Biochemist: What surface does the binder cover on our target, a DUF7222 domain-containing protein?

Structural biologist: A largely helical patch of aromatic and aliphatic side chains, with some charged groups and adjoining loops. The structures and binding effects we discuss are all computed, not measured.

Biochemist: The target sequence is MEITITKKLEAIKSQSDNRLINRVIDDALNEGEDAQTWLEDVHTYGCVSGAVSGLVYYHDTHAFFLEYIEEIEKAFFEYIEQTSIQPKIPEGDIRNWFAWFGYECAVDQLLTKLENDDFIIEE

The starting minibinder, our first baseline, is NRELMKFLREILKSVEEFDEPSEERDRLFRFFLRIAEYVIENTEDPEIRELAIEIRDAIREKLQ

Modelled complex:
Amino acid sequence: MEITITKKLEAIKSQSDNRLINRVIDDALNEGEDAQTWLEDVHTYGCVSGAVSGLVYYHDTHAFFLEYIEEIEKAFFEYIEQTSIQPKIPEGDIRNWFAWFGYECAVDQLLTKLENDDFIIEE
Amino acid sequence: NRELMKFLREILKSVEEFDEPSEERDRLFRFFLRIAEYVIENTEDPEIRELAIEIRDAIREKLQ
Repeated sequence: MEITITKKLEAIKSQSDNRLINRVIDDALNEGEDAQTWLEDVHTYGCVSGAVSGLVYYHDTHAFFLEYIEEIEKAFFEYIEQTSIQPKIPEGDIRNWFAWFGYECAVDQLLTKLENDDFIIEE
Repeated sequence: NRELMKFLREILKSVEEFDEPSEERDRLFRFFLRIAEYVIENTEDPEIRELAIEIRDAIREKLQ
């Protein structure tokens, strides 16, 4: 039985209480059958580099940052605890950086779950 | 370390530019405060520590 990307994403969303990952899932579901390719494109172009991402649909990245600030804070401190890598600041406001950082972290986590089949399909 | 200094300078700039009290500002400042406190406790570079202290103090002044 072939499991569609849509069914995988719905399963992950139903099993996650992370609002930011779930927002990325919603953005990916808007791509329909192209969701996997779309997620891989966002991952490939990376964090704040101007890559295709759900944030291009939201003209107010400061509002995005504030809406998901708790999820972004958790992701950021998990990131710096695992590495001594110092973030490279993009041009512009630091709030934009955190919005893109949070979104990219959620994309990476989602792609990892998809790659590892880290979800349960219920029939 | 130069990238961390640049990162902290952008945080300080944001703190200095955001004067209008609001719940939005205070959420942002509490997040930045946690970053500054983490850097103060974990850096071995006195220049980095001094900048993080400056951020901490600027935030505390505005949150009063």

In each trial, the mutations are the binder's and the residues they touch are the target's. The first puts glutamine in place of Phe7 and phenylalanine in place of Arg34. Say whether that raises binding.

Structural biologist: Phe7, on the first helix, packs against Phe76, Pro87, Ile94, Trp97 and Phe98. Arg34, on the second, lies against Phe77 and forms a salt bridge with Glu73. It doesn't; predicted binding falls sharply, with no reliable pose. Losing either the buried ring or the charge pair could be responsible.

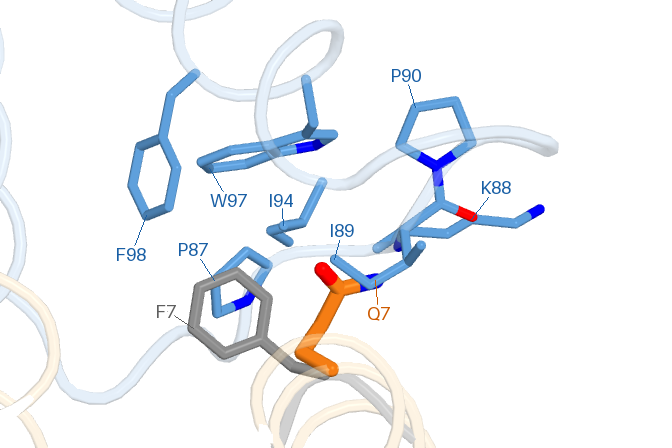
Glutamine in place of Phe7, overlaid on the earlier pose near the target's Ile94, Trp97 and Phe98, with the old side chain gray, the new orange and target residues blue. Only one of the repeated predictions is pictured each time, with dashes for its possible hydrogen bonds; only those that persist from model to model count as bonds in the text.

Biochemist: Can I order leucine in place of Glu3 and glycine in place of Arg34 without worrying about losing binding?

Structural biologist: Glu3 only grazes the loop from Gln86 to Lys88, while Arg34 pairs with Glu73. No, binding is expected to drop steeply, and no dependable complex emerges. Glycine removes the salt bridge and may loosen the helix.

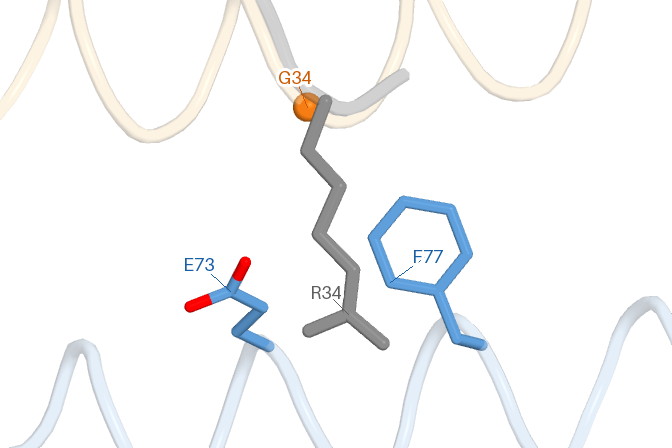
Glycine in place of Arg34, beside the target's Glu73 and Phe77.

Biochemist: Is glutamine in place of Glu3, with tryptophan in place of Phe7, an improvement or a regression?

Structural biologist: Glu3 is peripheral, and Phe7 sits among the target's aromatics. Neither; it is predicted to perform on par, so the baseline stays. The pose shifts: both new residues meet Ile89, and Trp7 packs on Ile94 and Trp97 and hydrogen-bonds to the Gly92 backbone. Polar contacts appear elsewhere, but the binder's Phe31 and Phe32 lose some aromatic packing, which may cancel the gains.

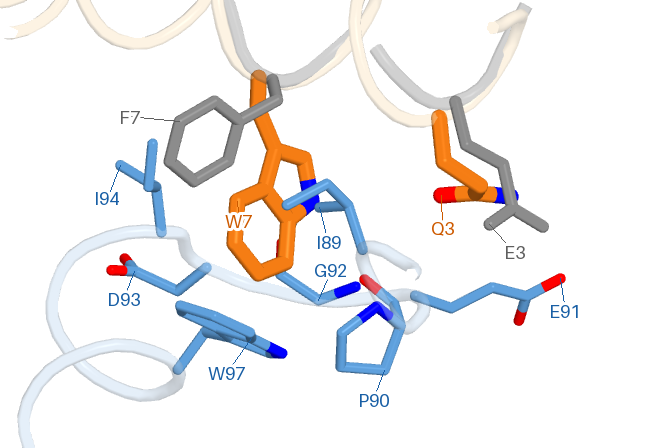
Tryptophan in place of Phe7 and glutamine in place of Glu3, near the target's Ile89, Gly92 and Trp97, with the old binder overlaid on the new pose.

Biochemist: What do phenylalanine in place of Glu10, alanine in place of Phe31 and glutamate in place of Arg34 do to binding?

Structural biologist: Glu10 touches Ile94, Arg34 pairs with Glu73, and Phe31 nestles among Phe65, Ile69, Glu73, Phe76, Phe77 and Phe98. They greatly weaken predicted binding, leaving no trustworthy pose. Alanine probably leaves a cavity, and glutamate would face a like charge.

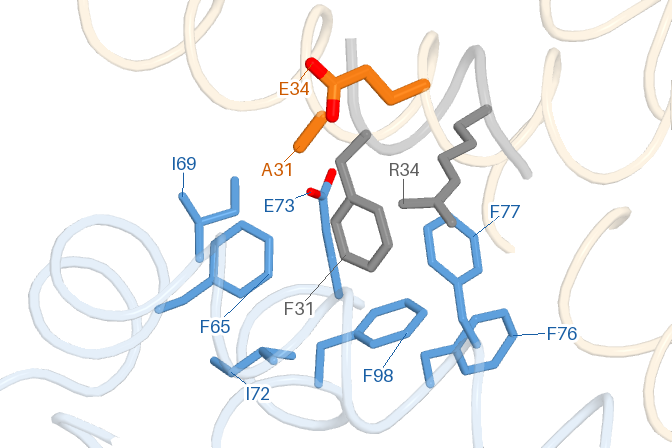
Alanine in place of Phe31 and glutamate in place of Arg34, near the target's Phe65, Glu73 and Phe77.

Biochemist: True or false: leucine in place of Arg27, with histidine in place of Arg34, changes binding very little.

Structural biologist: Arg27 rests on Ile69, and Arg34 on Glu73 and Phe77. False; modelled binding deteriorates. Leu27 hardly reaches Ile69, His34 offers Glu73 a hydrogen bond instead of a salt bridge, and the binder's Phe31 loses Phe76 and Phe77. The arginines may help seat this helix.

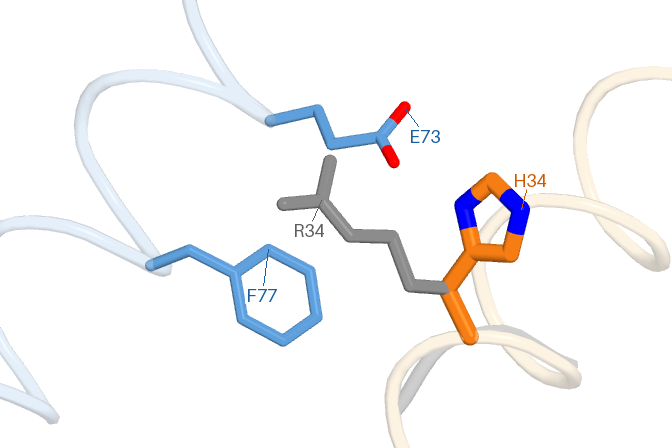
Histidine in place of Arg34, beside the target's Glu73 and Phe77.

Biochemist: Say whether leucine in place of Glu3, lysine in place of Leu4 and asparagine in place of Phe18 raise binding.

Structural biologist: Glu3 and Leu4 brush the loop around Gln86, and Phe18, in a binder loop, brushes Arg95. They don't; they lower it in the prediction. Leu3 gains Ile89 and Lys4 still skims Gln86, but Asn18 makes no lasting contact and the binder's Phe31 loses Phe76. These small changes don't single out a cause.

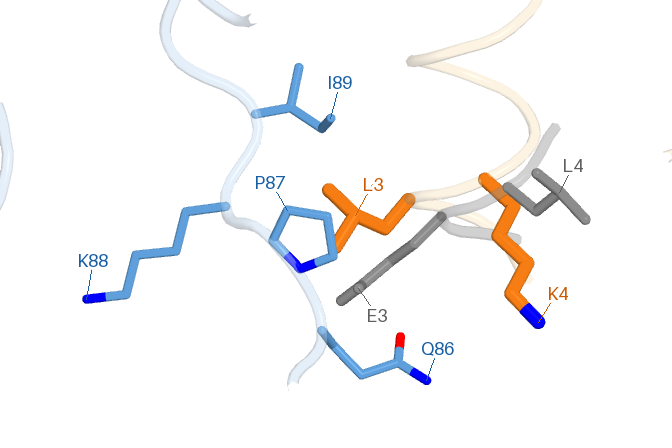
Leucine in place of Glu3 and lysine in place of Leu4, along the target's Gln86 to Ile89.

Biochemist: Can I safely order tryptophan in place of Phe7 with arginine in place of Ile11?

Structural biologist: Both old residues pack on Ile94, and Phe7 reaches the aromatics too. No, predicted binding collapses, with no convincing placement. Since tryptophan was tolerated earlier, I suspect arginine's charge beside the greasy Ile94.

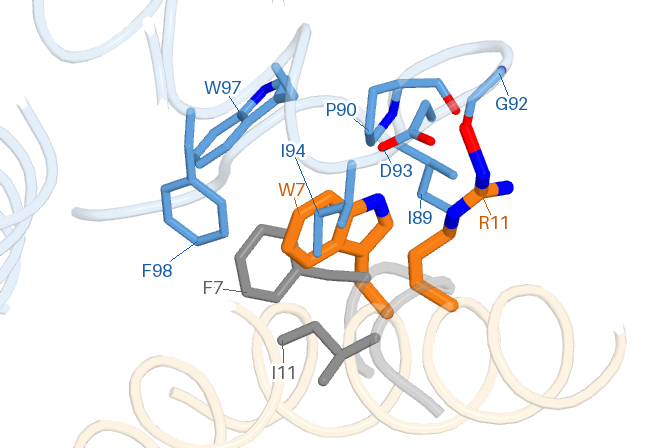
Tryptophan in place of Phe7 and arginine in place of Ile11, near the target's Ile94 and Trp97.

Biochemist: Threonine in place of Arg27 and leucine in place of Arg34: improvement or regression?

Structural biologist: Arg27 lies on Ile69, and Arg34 spans Glu73 and Phe77. A predicted regression. Thr27 keeps Ile69 and Leu34 keeps Phe77, but the salt bridge goes, and the binder's Phe31 leaves Phe76 and Phe77. Nonpolar contact apparently cannot substitute for the charge pair.

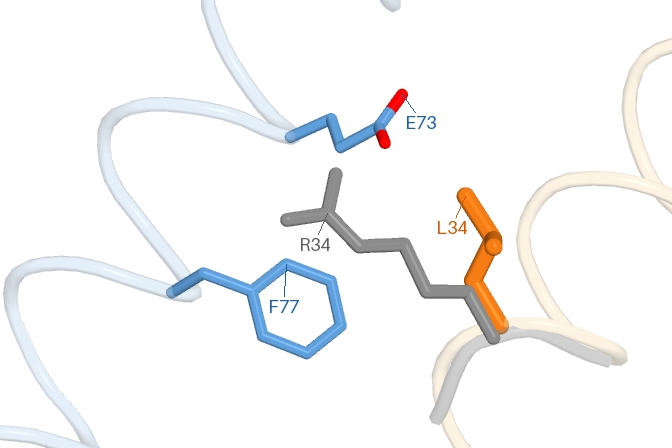
Leucine in place of Arg34, beside the target's Glu73 and Phe77.

Biochemist: What happens to binding with lysine in place of Arg2, alanine in place of Leu4 and isoleucine in place of Arg34?

Structural biologist: Arg2 has no regular partner, Leu4 grazes Gln86, and Arg34 holds Glu73. Computed binding weakens severely, and the pose becomes uncertain. Losing Arg34 seems the likeliest cause, as the others contribute so little contact.

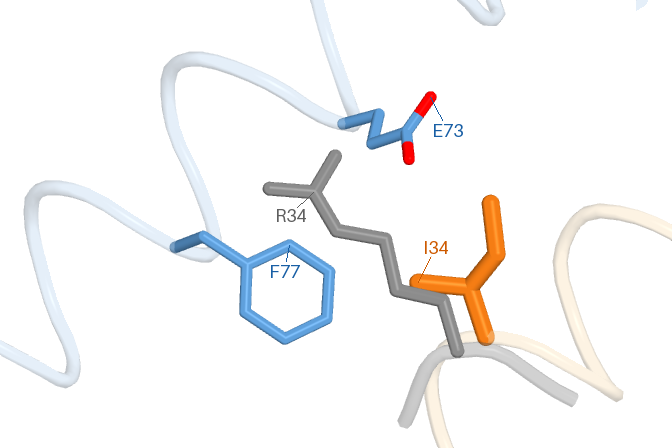
Isoleucine in place of Arg34, beside the target's Glu73 and Phe77.

Biochemist: True or false: isoleucine in place of Arg27, asparagine in place of Phe31 and methionine in place of Ile35 change binding very little.

Structural biologist: Arg27 touches Ile69, while Phe31 and Ile35 share Phe76, Phe77 and Phe98. False; predicted binding is far poorer, without a credible pose. Burying a small polar amide among those rings is probably costly, though the other mutations may contribute.

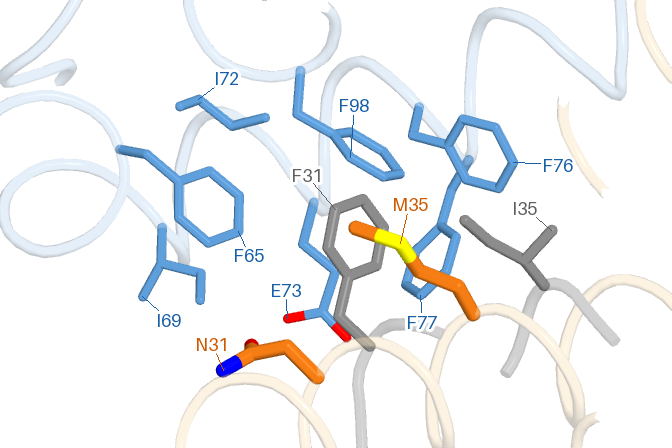
Asparagine in place of Phe31 and methionine in place of Ile35, near the target's Phe76, Phe77 and Phe98.

Biochemist: Say whether lysine in place of Arg2, with alanine in place of Ile11, raises binding.

Structural biologist: Arg2 stays clear of the target, and Ile11 leans on Ile94. It doesn't; modelled binding falls. Lys2 also stays clear, and Ala11 scarcely reaches Ile94, suggesting that this position needs more nonpolar bulk.

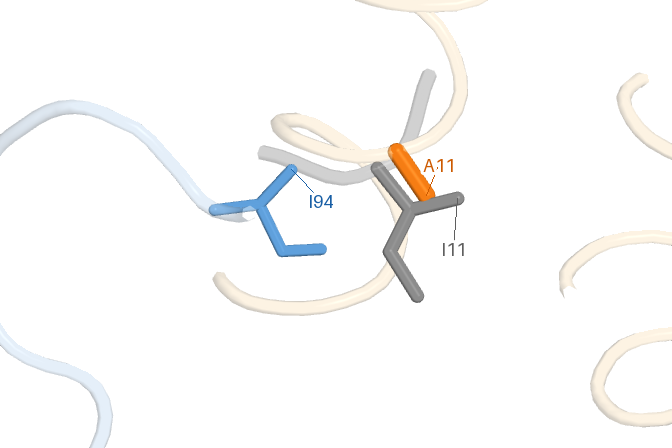
Alanine in place of Ile11, beside the target's Ile94.

Biochemist: Can I order leucine in place of both Ile11 and Tyr38 without risking binding?

Structural biologist: Ile11 meets Ile94, and Tyr38, on the second helix, covers Phe77 and Ile80. Yes, binding is predicted to improve, and this becomes the baseline. Leu11 keeps Ile94 and Leu38 keeps Phe77. Elsewhere in the binder, Arg27 gains a salt bridge to Glu70, Leu28 reaches Leu66, and Phe32 reaches Phe65. The helices may seat better, though neither leucine can take sole credit.

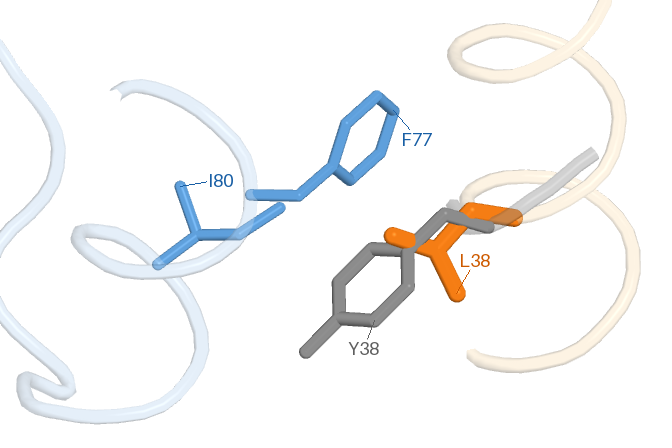
Leucine in place of Tyr38, beside the target's Phe77 and Ile80.

Biochemist: Is tyrosine in place of Asn1, with asparagine in place of Leu38, an improvement or a regression?

Structural biologist: Asn1, at the binder's tip, skims Gln86, and Leu38 rests on Phe77. A large predicted regression, with no settled pose. Asparagine probably covers Phe77 poorly compared with leucine or tyrosine, though Tyr1 could also matter.

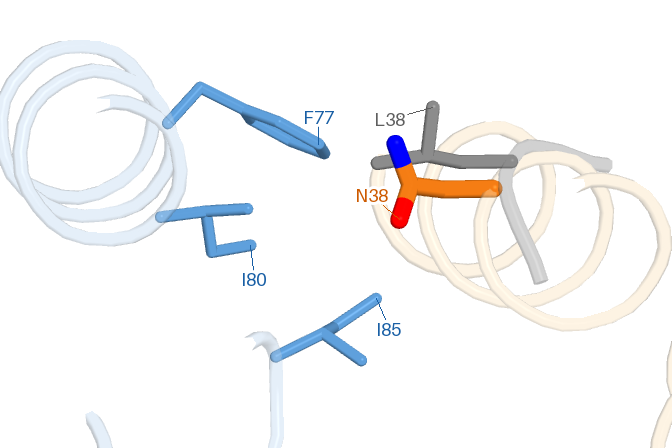
Asparagine in place of Leu38, near the target's Phe77, Ile80 and Ile85.

Biochemist: What do tyrosine in place of Arg27 and valine in place of Arg34 do to binding?

Structural biologist: Arg27 now touches Ile69 and pairs with Glu70 and Glu73; Arg34 also pairs with Glu73. They weaken expected binding drastically, and no reliable complex forms. Those glutamates presumably lose their positive partners.

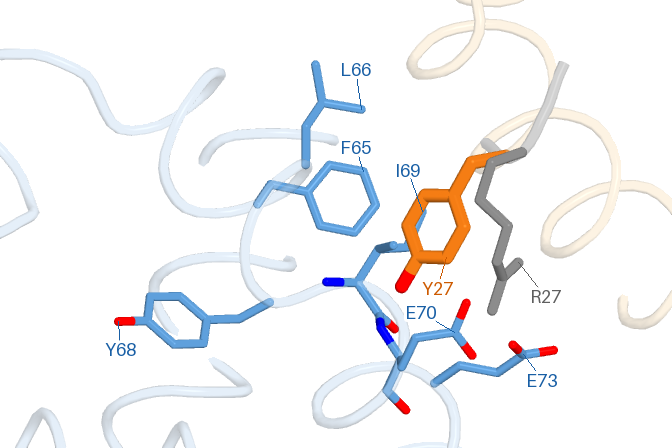
Tyrosine in place of Arg27, overlaid on the earlier pose near the target's Ile69, Glu70 and Glu73.

Biochemist: True or false: alanine in place of Ser14, with glutamate in place of Leu28, changes binding very little.

Structural biologist: Ser14 brushes Ile94 and Arg95, while Leu28 packs on Phe65, Leu66 and Arg95. False; predicted binding improves, and both enter the baseline. Glu28 keeps that packing and adds Ile69, a hydrogen bond to His62 and a salt bridge with Arg95, although the binder's Phe7 loses Phe76. Ala14's contacts remain faint, so glutamate's polar partners are the likelier explanation.

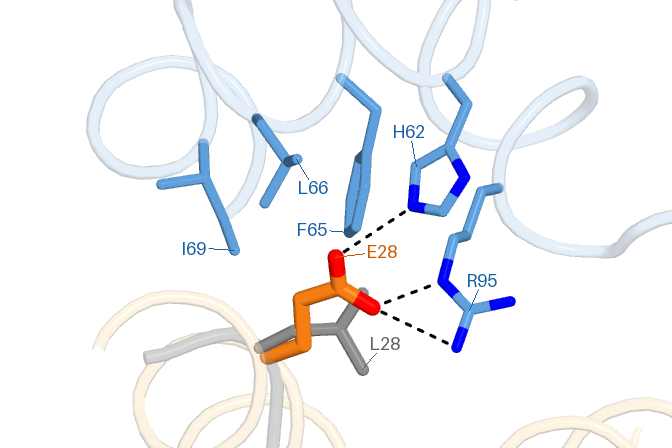
Glutamate in place of Leu28, among the target's His62, Phe65 and Arg95.

Biochemist: Say whether isoleucine in place of Leu4 and phenylalanine in place of Glu28 raise binding.

Structural biologist: Leu4 now has no steady partner, and Glu28 links His62 and Arg95. They don't; computed binding plunges, leaving the pose unresolved. Phenylalanine cannot make those polar bonds and may crowd a site that accepted leucine.

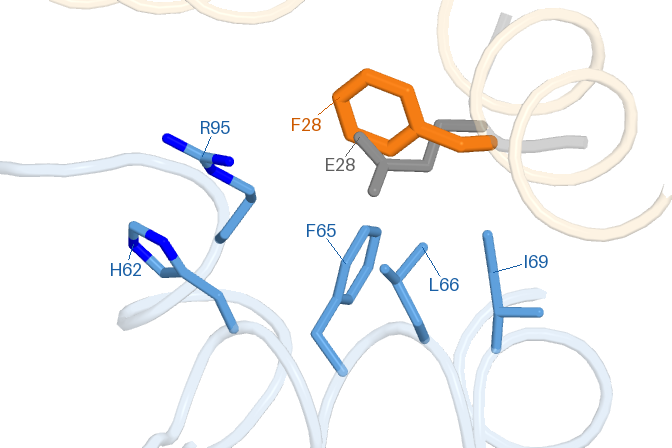
Phenylalanine in place of Glu28, among the target's His62, Phe65 and Arg95.

Biochemist: Can I order glutamate in place of Leu4, tryptophan in place of Phe18 and tyrosine in place of Leu38 without losing binding?

Structural biologist: Leu4 is off the interface, Phe18 grazes Arg95, and Leu38 now touches Phe77 and Ile80. Yes, modelled binding improves, giving a new baseline. Glu4 skims Gln86, Trp18 packs on His62, and Tyr38 covers Phe77 and Ile80. The binder's Phe7 regains Phe76, while its Arg27 trades Ile69 and Glu73 for a hydrogen bond to the Leu66 backbone. The larger rings may help by covering more surface.

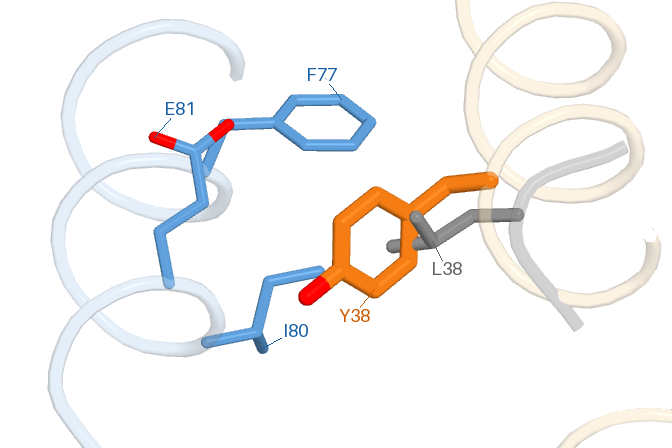
Tyrosine in place of Leu38, near the target's Phe77, Ile80 and Glu81.

Biochemist: Valine in place of Lys6, histidine in place of Arg27 and phenylalanine in place of Arg34: improvement or regression?

Structural biologist: Lys6 brushes Ile89, Arg27 holds Glu70 and the Leu66 backbone, and Arg34 holds Glu73. A severe predicted regression, with no believable pose. Losing the salt bridges is again the probable cause.

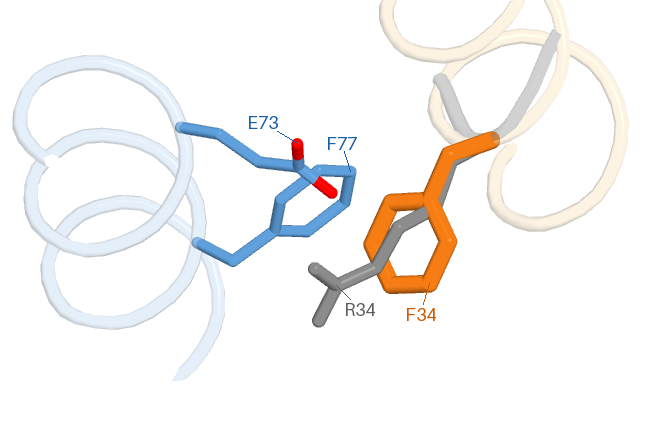
Phenylalanine in place of Arg34, overlaid on the earlier pose beside the target's Glu73 and Phe77.

Biochemist: Which design comes out best overall?

Structural biologist: The baseline carrying Glu4, Leu11, Ala14, Trp18 and Glu28, with Tyr38 restored. It is predicted to bind far better than the start, with a well-defined interface.

Its sequence is NREEMKFLRELLKAVEEWDEPSEERDREFRFFLRIAEYVIENTEDPEIRELAIEIRDAIREKLQ

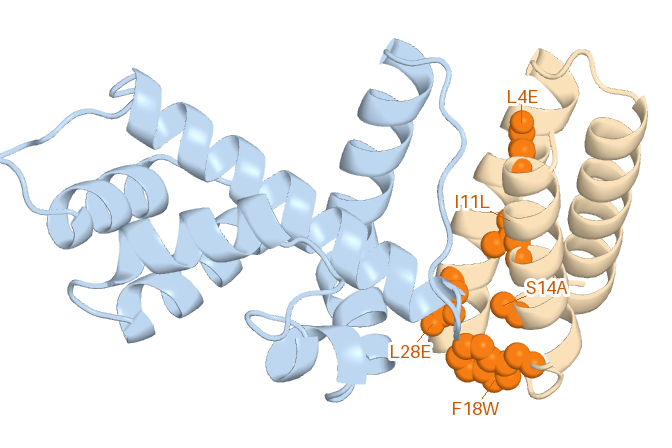
The whole final complex, with the target pale blue, the binder pale orange and side chains that differ from the start as orange spheres.

Biochemist: So what does this target want from a binder?

Structural biologist: The predictions favor a hydrophobic center edged with complementary charges. The binder's Phe7, Phe31, Phe32 and Ile35 cover the target's aromatic cluster. Binder position 11 suits leucine or isoleucine near the target's Ile94, and position 38 suits tyrosine or leucine on its Phe77. At the rim, the binder's Arg27 and Arg34 meet the target's Glu70 and Glu73, its Glu28 engages the target's His62 and Arg95, and its Trp18 also lies on His62.

The mutations all came in groups, so individual roles are inferred. Still, the predictions argue against small or polar residues at binder positions 7, 11, 31 and 38, a bulky ring at 28, and giving up Arg27 or Arg34.